Substitutions in a 70-residue minibinder against a cupin domain protein

The target is a cupin type-1 domain-containing protein from Betaproteobacteria, and the sequence used may be one domain of it.

Target sequence: METKLRVLSLAKKYFAVAILGFASAHAYAQATAKDFVIVKPDQVVWTDASAGVKTAFLYGDPNKPGMYVVRNIFPEGIMSSPHFHTQDRFVTVIKGTWYAGTDASWDPATTVGLPAGSMMFHPAGVVHFDGAMKGPTEIQISGMGPVSTTPVYPDAPRFGNPRKLN

Starting binder sequence: MSEESREKRRQLYLKAARDMLEQIKARGGDVEAEMDEMRERFLRTMREAGFDEEALAELVRLVERAKASA

The two are predicted to dock like this:
């Protein structure tokens, strides 16, 4: 009974999606027709994340298949804690200096400073931590979704003032 | 770290490993070489984070099953 109910429930979902698909196919064709996307600096829409980090989604959705472009502004002294991503991605430094660590220490002394104009490629599964030190730093991240972020130390904050963890 | 937090972290890592393996397959990469490289990265990361031997062995089994089904 449970298996039959799950199959019937799934069939109802796909039937509803098919009905929505007729109406959504008209809207889908319009929404998926590619066009130029232009975002000037004063058109960026910022939202708040934790620890004063700001995030903006410029293109696509990192939680869905397809290309995405995201920007973050990190306040002075704020860094991500050690983590990795499940897909490759590029980080481009837009303004300020980005400090990148390539281990699980969360120790700012181990980082390399990347001035505006720098690029860093982050392979999937490679542990890193990064952020701002003096003054705020703006970065742009691009890659292919879906992508998720996995903390090395889930009890550490996602963003915060770094402290040596290992 | 509490036992609950250790188990949660274990499940997060295994989920990430499954997702990465699926993504390697989906883009048509060199499945065996890329899975072996991913395994080495995760083993290093898990050891540095203090995972026990059972968690390390579970990752290895996950990767080997994925390679056999590719």
């Amino acid at each position: 009974m449970e298996t039959k109910l799950r199959v019937l429930s799934l069939a109802k979902k796909y039937f509803a999606v098919a009905i929505l698909g007729f109406a959504s196919a008209h809207a889908y064709a319009q929404a998926t027709a590619k066009d130029f996307v232009i975002v000037k600096p004063d058109q960026v829409v910022w939202t708040d994340a934790s620890a004063g980090v700001k995030t903006a989604f410029l293109y696509g959705d990192p939680n869905k298949p397809g290309m995405y472009v995201v920007r973050n502004i990190f306040p002075e002294g704020i860094m991500s804690s050690p983590h990795f991503h499940t897909q490759d991605r590029f980080v481009t430094v837009i303004k300020g200096t980005w400090y990148a660590g390539t281990d699980a220490s969360w120790d700012p002394a181990t980082t390399v400073g990347l001035p505006a104009g720098s690029m860093m490629f982050h392979p999937a599964g490679v542990v890193h931590f990064d952020g701002a030190m003096k003054g705020p730093t703006e970065i742009q991240i691009s890659g292919m979704g879906p992508v998720s972020t996995t903390p090395v130390y889930p009890d550490a904050p996602r963003f915060g003032n770094p402290r040596k963890l290992n | 770290m509490s036992e609950e937090s250790r188990e949660k972290r274990r499940q997060l890592y295994l989920k990430a490993a499954r997702d990465m393996l699926e993504q390697i397959k989906a883009r048509g990469g060199d499945v065996e070489a890329e899975m072996d490289e991913m395994r080495e990265r995760f083993l290093r990361t898990m050891r540095e984070a203090g995972f026990d031997e059972e968690a390390l062995a579970e990752l290895v089994r996950l990767v080997e099953r994925a390679k056999a089904s590719a």

Every structure here is a computed model, and every reported effect rests on an interface score from a structure prediction model, not on a measurement.

The first round combines Met1Lys, at the binder's N-terminus, with Leu12Phe in helix 1 and Ala49Met in helix 2. The modelled interaction gets much weaker. In the starting design these three residues touch the target only lightly: Met1 near the target's Pro154 and Asp155, Leu12 near Thr150, and Ala49 near Val152. With all three changed, the model no longer places the binder confidently, so no new contacts can be read. The larger side chains at 12 and 49 may crowd the interface, but the round cannot say which substitution does the harm. The starting design remains the template.

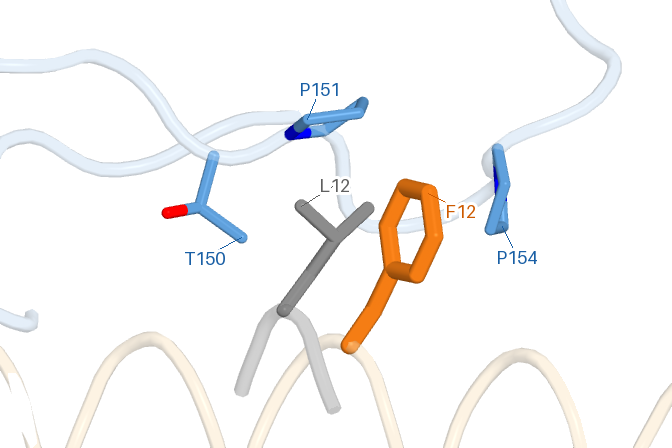
Close-up of Leu12Phe, with the old side chain in gray, the new one in orange and the target's Thr150, Pro151 and Pro154 in blue. Only one of the repeated predictions is pictured each time, with dashes for its possible hydrogen bonds; the text follows the consensus of the predictions, so the two can differ.

Next come Met1Trp + Tyr13Trp + Met20Leu, the last two both in helix 1. The modelled interaction again gets much weaker, and the binder's placement is lost. Before the change, the binder's Tyr13 lies against the target's Phe84, Thr150 and Val152, while Met20 covers Thr86, Ala124 and Gly125. Tryptophan is bulkier than tyrosine and may not fit the same space, though the three effects cannot be separated. The template is unchanged.

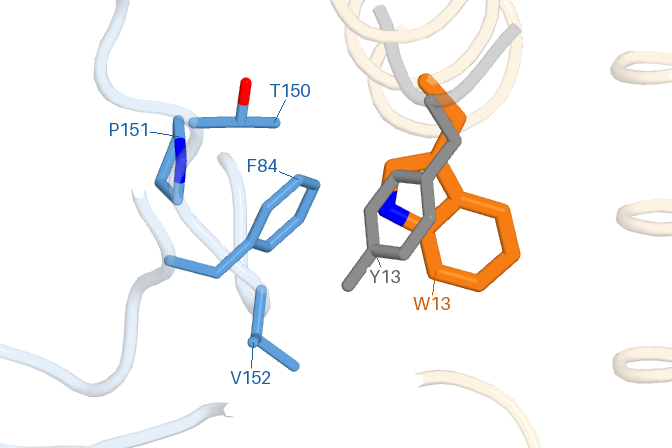
Close-up of Tyr13Trp with the target's Phe84, Thr150, Pro151 and Val152.

The following round tries Arg9Pro in helix 1 with Arg41Met + Phe42Ile in helix 2. The modelled interaction gets much weaker, with no reliable pose. In the template, the side chains of Arg9 and Arg41 hydrogen-bond to the target's backbone at Val152 and Ala124, and Phe42 sits against the target's Phe84. Neither proline nor methionine has a side chain that can replace those hydrogen bonds, and proline also tends to disrupt a helix. The starting design is kept.

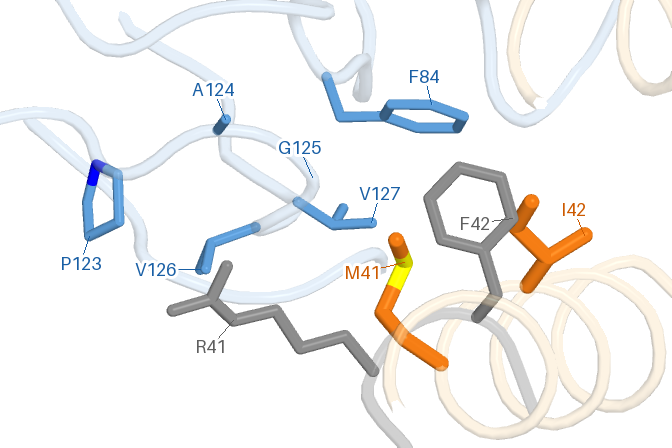
Close-up of Arg41Met and Phe42Ile with the target's Phe84, Pro123, Ala124, Gly125, Val126 and Val127.

Ser5Thr + Leu12Gly + Met20Tyr all fall in helix 1. Once more the modelled interaction gets much weaker and the pose dissolves. Ser5 and Leu12 make only slight contact beforehand, whereas Met20 is well packed against the target's Thr86, Ala124 and Gly125. Glycine loosens helices and tyrosine is a bulky replacement for methionine, so either could contribute. The template stands.

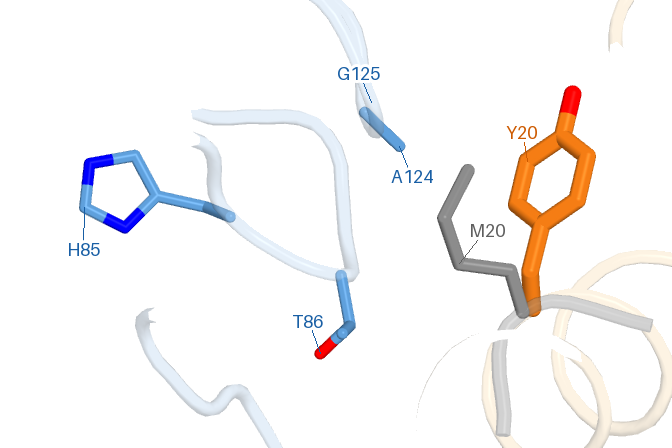
Close-up of Met20Tyr, the variant laid onto the earlier design's pose, with the target's His85, Thr86, Ala124 and Gly125.

A single substitution follows: Phe42Met, in helix 2. The modelled interaction gets stronger. The binder's residue 42 still packs against the target's Phe84, now through a flexible, nonpolar chain instead of a ring. Elsewhere, Met1 gains contact with the target's Tyr153 and Arg9 with Val152. Methionine's flexibility may let the helix settle more comfortably. Phe42Met is carried forward in the new template.

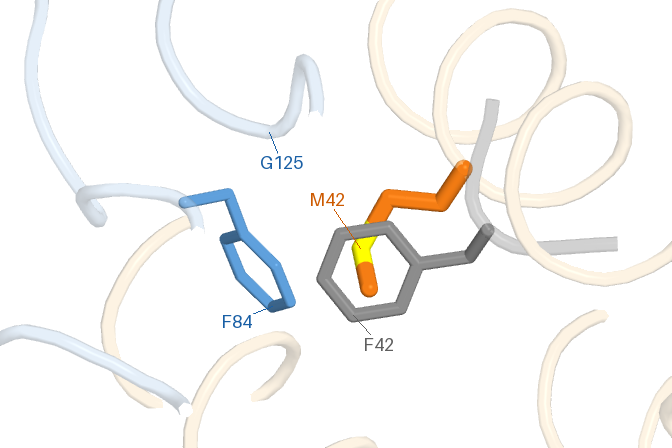
Close-up of Phe42Met with the target's Phe84 and Gly125.

Ser5Tyr + Leu12Met + Ala16Leu then enlarge three helix 1 side chains at once. The modelled interaction gets weaker, and the binder shifts on the target. Tyr5 trades a hydrogen bond with the target's Asp155 for packing on Pro154 and Asp155; Met12 reaches Pro151 and Pro154; Leu16 stays on Phe84. The shift brings a salt bridge from the binder's Lys8 to Asp155 and new hydrogen bonds from Asp19 to Ser148 and Gln23 to Thr86. It also costs the contacts of Met1 with Tyr153, Arg9 with Val152 and Tyr13 with Phe84. Added bulk probably forces the shift, and the new polar contacts do not make up for it. The Phe42Met design stays the template.

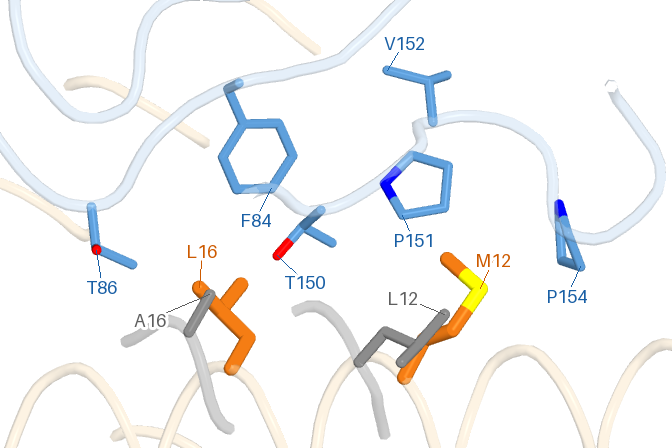
Close-up of Leu12Met and Ala16Leu with the target's Phe84, Thr86, Thr150, Pro151, Val152 and Pro154.

Arg9Glu + Tyr13Phe in helix 1 are paired with Arg44Ile in helix 2. The modelled interaction gets much weaker, with no dependable pose. The template's Arg9 packs on the target's Val152 and Pro154, and Tyr13 on Phe84 and Thr150; Arg44 has no steady contact. Glutamate reverses the charge at position 9, close to the target's acidic Asp155, which is a plausible source of trouble. Tyr13Phe cannot be judged from this combination. Nothing is carried forward.

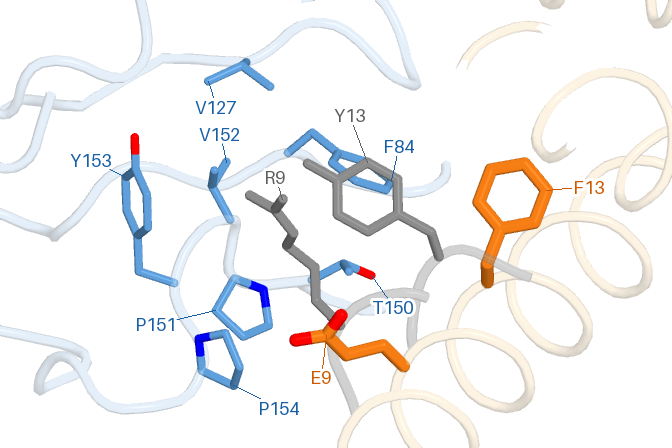
Close-up of Tyr13Phe and Arg9Glu, the variant laid onto the earlier design's pose, with the target's Phe84, Val127, Thr150, Pro151, Val152, Tyr153 and Pro154.

Arg27Ser, near the end of helix 1, is tested alone. The modelled interaction gets weaker. The binder's Arg27 side chain had hydrogen-bonded to the target's Gln87; serine, much shorter, has no steady contact. Helix 2 gains some contacts, including Thr45 with the target's Phe84 and Val127, but Met1, Lys8 and Arg9 lose theirs with Tyr153, Pro154 and Val152. Losing the long arginine seems to matter beyond its own position. Arg27 is retained.

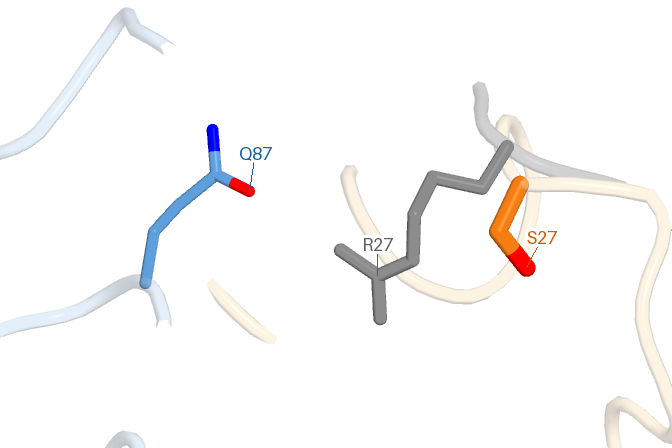
Close-up of Arg27Ser with the target's Gln87.

Arg9Gln + Gln23Asn + Glu48Gln change two helix 1 positions and one in helix 2. The modelled interaction gets stronger. Gln9 keeps packing on the target's Pro154, and its side chain hydrogen-bonds to the backbone of Val152. Asn23 gives up Pro146 but hydrogen-bonds to the backbone of Thr86 while still touching Gln87. Residue 48 has no steady contact before or after, and Asp19 now packs on Thr86. Neutral polar side chains appear to suit these backbone-facing positions, though the gain belongs to the set. All three join Phe42Met in the template.

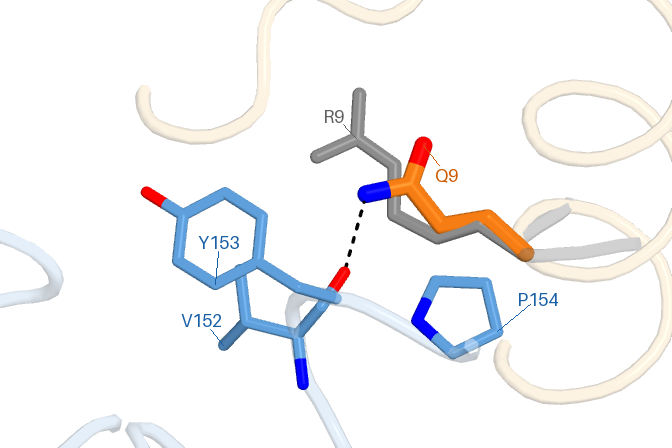
Close-up of Arg9Gln with the target's Val152, Tyr153 and Pro154.

Arg65Glu reverses a charge in helix 3. The modelled interaction is essentially unchanged. Neither the arginine nor the glutamate has a steady contact with the target, which fits a position away from the interface. The template keeps Arg65.

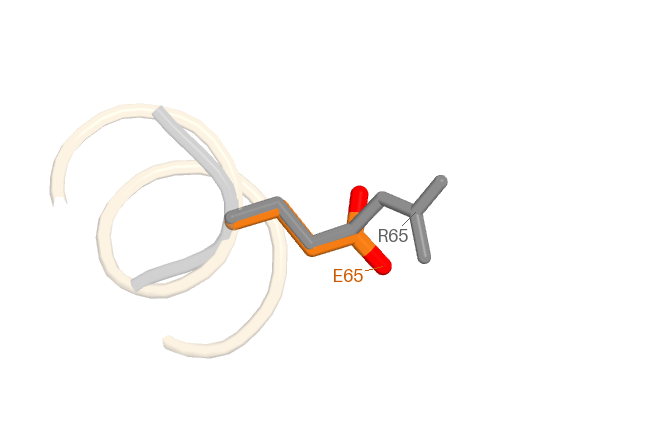
Close-up of Arg65Glu, where no target residue is close enough to be drawn.

Ala16Val adds a small amount of bulk in the middle of helix 1. The modelled interaction gets much weaker. Valine keeps alanine's contacts with the target's Phe84 and Thr150 and adds Thr86, yet the binder's Tyr13 loses Val152. The likely reading is that there is little spare room beneath position 16, so more contact there comes at the expense of the fit nearby. Alanine stays.

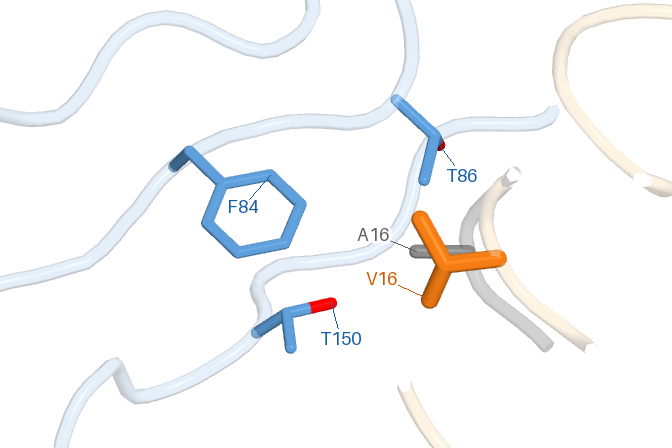
Close-up of Ala16Val with the target's Phe84, Thr86 and Thr150.

Leu12Glu + Tyr13Lys in helix 1 come together with Arg41Tyr in helix 2. The modelled interaction gets much weaker and the placement is no longer confident. Leu12 had packed on the target's Pro151, Tyr13 on Phe84, Thr150 and Val152, and Arg41 on Val126 while hydrogen-bonding to the backbone of Ala124. Placing a charged lysine where an aromatic ring met nonpolar surface is an unfavorable exchange, and Arg41's polar role is disturbed too. The template does not change.

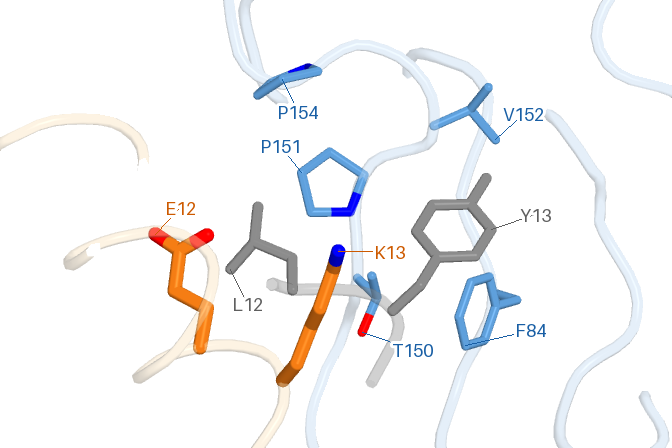
Close-up of Tyr13Lys and Leu12Glu, the variant laid onto the earlier design's pose, with the target's Phe84, Thr150, Pro151, Val152 and Pro154.

Met1Trp + Met20Asn + Met42Thr replace three methionines. The modelled interaction gets much weaker, although this time the pose can be read. Trp1 still covers the target's Tyr153 and Pro154. Thr42 keeps Phe84 and adds a side-chain hydrogen bond to the backbone of Gly125. Asn20, however, merely grazes Thr86, having lost Ala124 and Gly125. New contacts by Asp19, Ala49 and Phe51 do not compensate. A short polar side chain at position 20 is the clearest visible loss, but the other two substitutions may share the blame. All three methionines remain.

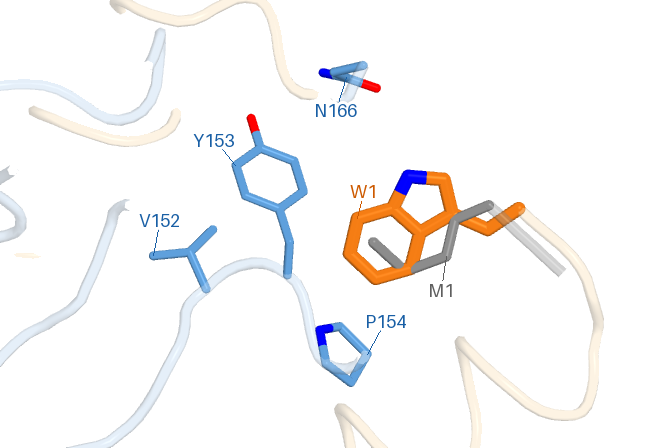
Close-up of Met1Trp with the target's Val152, Tyr153, Pro154 and Asn166.

Leu12Asn + Tyr13Phe in helix 1 are joined by Arg61Glu in helix 3. The modelled interaction gets stronger. Asn12 gives up packing on the target's Pro151 and only brushes Thr150. Phe13 keeps Phe84 and Val152 but leaves Thr150, and residue 61 has no steady contact either way. In helix 2, Met42 reaches Gly125, Gln48 reaches Asp103, and Thr45 hydrogen-bonds to the backbone of Val127. Phenylalanine preserves the aromatic surface without tyrosine's hydroxyl, which may help against nonpolar neighbors; the individual shares remain unknown. All three substitutions enter the template.

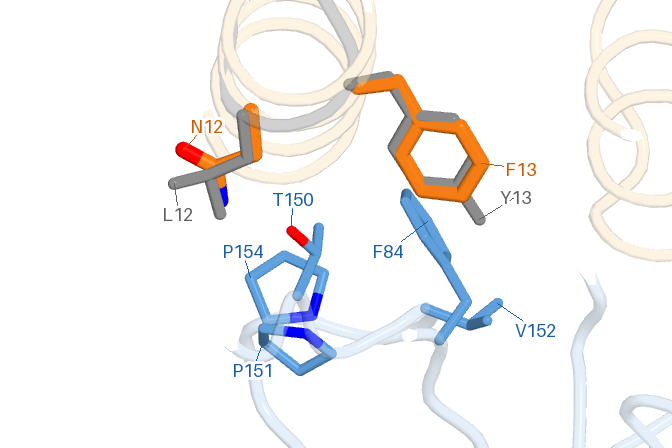
Close-up of Tyr13Phe and Leu12Asn with the target's Phe84, Thr150, Pro151, Val152 and Pro154.

Gln48His is a lone change in helix 2. The modelled interaction gets much weaker. His48 holds on to the target's Asp103 but loses Val127. Around it, Met20 leaves Ala124, Arg27 loses its hydrogen bond to Gln87, and Thr45 leaves Phe84, while Phe13, Arg41 and Met46 pick up other contacts. The rigid ring may fit less easily than glutamine's flexible chain. Gln48 is kept.

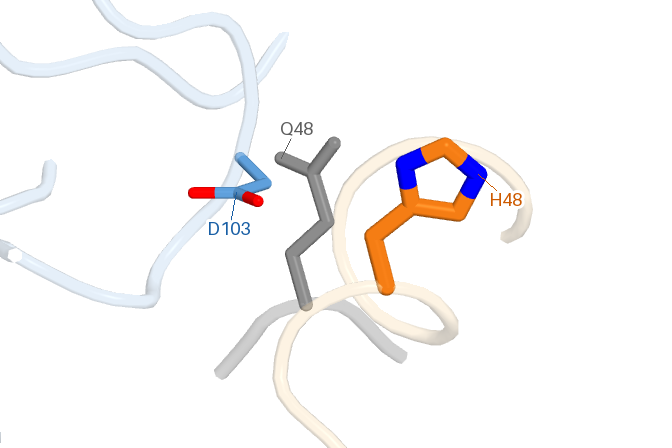
Close-up of Gln48His, the old binder laid onto the new pose, with the target's Asp103.

Gln9Lys + Phe13His + Asn23Gln all lie in helix 1. The modelled interaction gets much weaker. Lys9 still packs on the target's Pro154 but loses the hydrogen bond to Val152's backbone. His13 retains Phe84 but not Val152. Gln23 swaps its hydrogen bond at Thr86's backbone for one at Pro146's. Contacts of Met1 with Tyr153 and Arg27 with Gln87 also vanish. Histidine is more polar than phenylalanine, a poor match for nonpolar neighbors, though three changes act together. The template stays put.

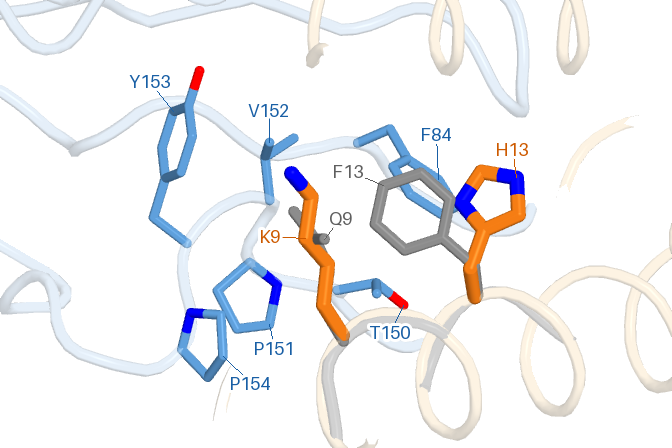
Close-up of Phe13His and Gln9Lys with the target's Phe84, Thr150, Pro151, Val152, Tyr153 and Pro154.

Ser5Asn + Lys8Arg + Phe13His revisit the start of helix 1. The modelled interaction gets much weaker. Asn5 keeps the hydrogen bond to the target's Asp155, and Arg8 adds a salt bridge to Asp155 and a hydrogen bond to Pro154's backbone. His13 again loses Val152, and Met1, Arg27 and Thr45 lose contacts with Tyr153, Gln87 and Phe84. Extra polar contacts at the edge evidently do not offset the losses, and the polar ring at 13 is a reasonable suspect. No substitution is retained.

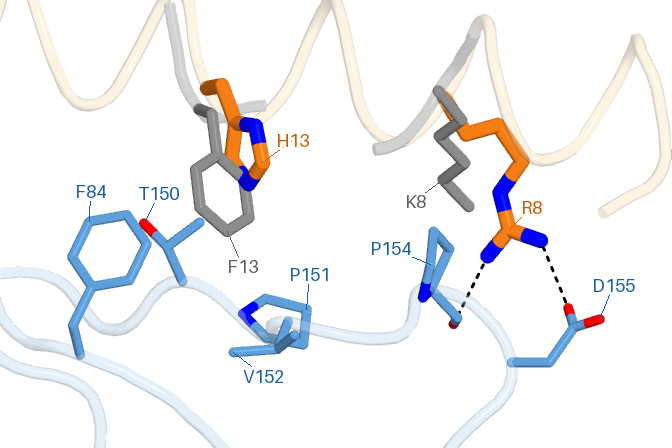
Close-up of Phe13His and Lys8Arg with the target's Phe84, Thr150, Pro151, Val152, Pro154 and Asp155.

Met42Asp puts a negative charge in helix 2. The modelled interaction gets much weaker. Met42 had packed on the target's Phe84 and Gly125; Asp42 loses Phe84 and only skims Gly125 and Val126. Thr45 also loses Phe84 and its hydrogen bond to Gly125's backbone, and Arg27 loses Gln87. A short, charged side chain is a poor partner for an aromatic ring. Met42 remains.

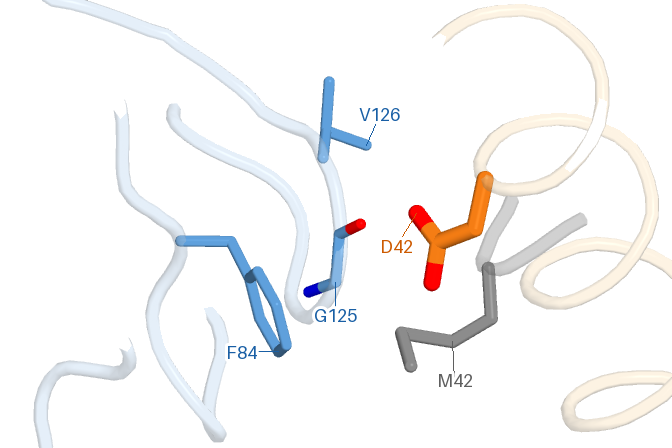
Close-up of Met42Asp with the target's Phe84, Gly125 and Val126.

Gln48Ile substitutes a nonpolar side chain at the helix 2 position beside the target's Asp103. The modelled interaction is about the same. Isoleucine keeps Asp103 and Val127 and adds Ala104, but that extra contact brings no clear benefit. The template keeps Gln48.

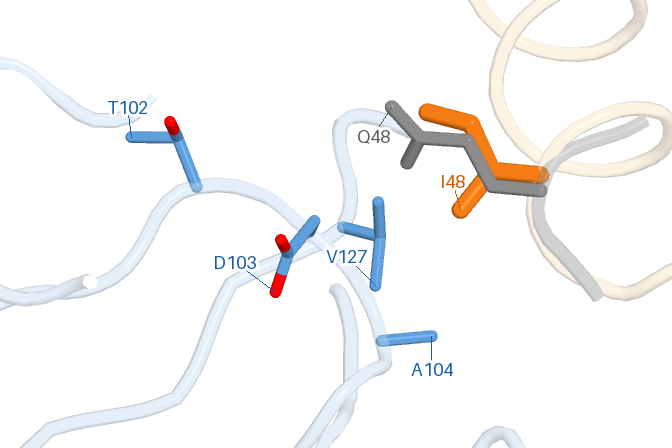
Close-up of Gln48Ile with the target's Thr102, Asp103, Ala104 and Val127.

The overall best is therefore the design carrying Arg9Gln, Leu12Asn, Tyr13Phe, Gln23Asn, Phe42Met, Glu48Gln and Arg61Glu. Its modelled interaction is much stronger than that of the starting design.

Best binder sequence: MSEESREKQRQNFLKAARDMLENIKARGGDVEAEMDEMRERMLRTMRQAGFDEEALAELVELVERAKASA

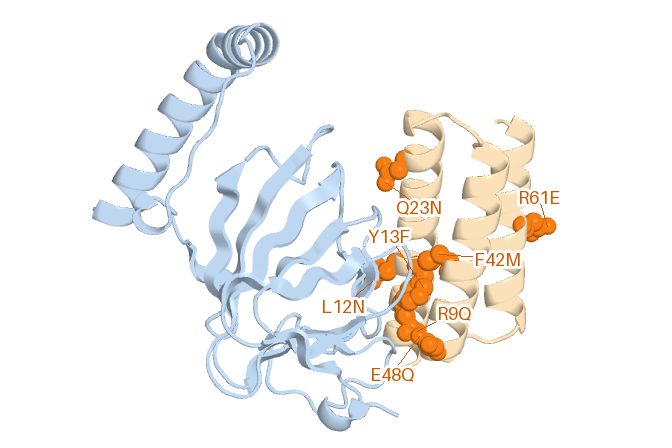
The whole final complex, with the target in pale blue, the binder in pale orange and the side chains that differ from the start as orange spheres.

What the predictions favor is a nonpolar center framed by polar contacts. Position 42 carries much of that center: methionine against the target's Phe84 is preferred to phenylalanine, and aspartate is strongly disfavored, both shown by single substitutions. Position 13 seems to want an aromatic, largely nonpolar side chain facing Phe84 and Val152. Phenylalanine belongs to the best design, while tryptophan, lysine and histidine appear only in combinations that weaken the modelled interaction. Position 16 should stay small, since valine alone is costly. Position 20 probably needs methionine's nonpolar reach over Thr86, Ala124 and Gly125, although its replacements were never tested alone.

Around this center, the predictions favor keeping Arg27 for the target's Gln87, and they suggest keeping Arg41 for the backbone of Ala124. Glutamine at 9 and asparagine at 23 serve the backbones of Val152 and Thr86 in the best design, but their separate contributions are unresolved. Position 48 accepts glutamine or isoleucine and not histidine. Position 12 makes little contact as asparagine, and its own effect is unknown. Position 65 tolerates a charge reversal. The main things to avoid are charge against Phe84, added bulk at position 16, and trading central packing for extra polar contacts near Asp155.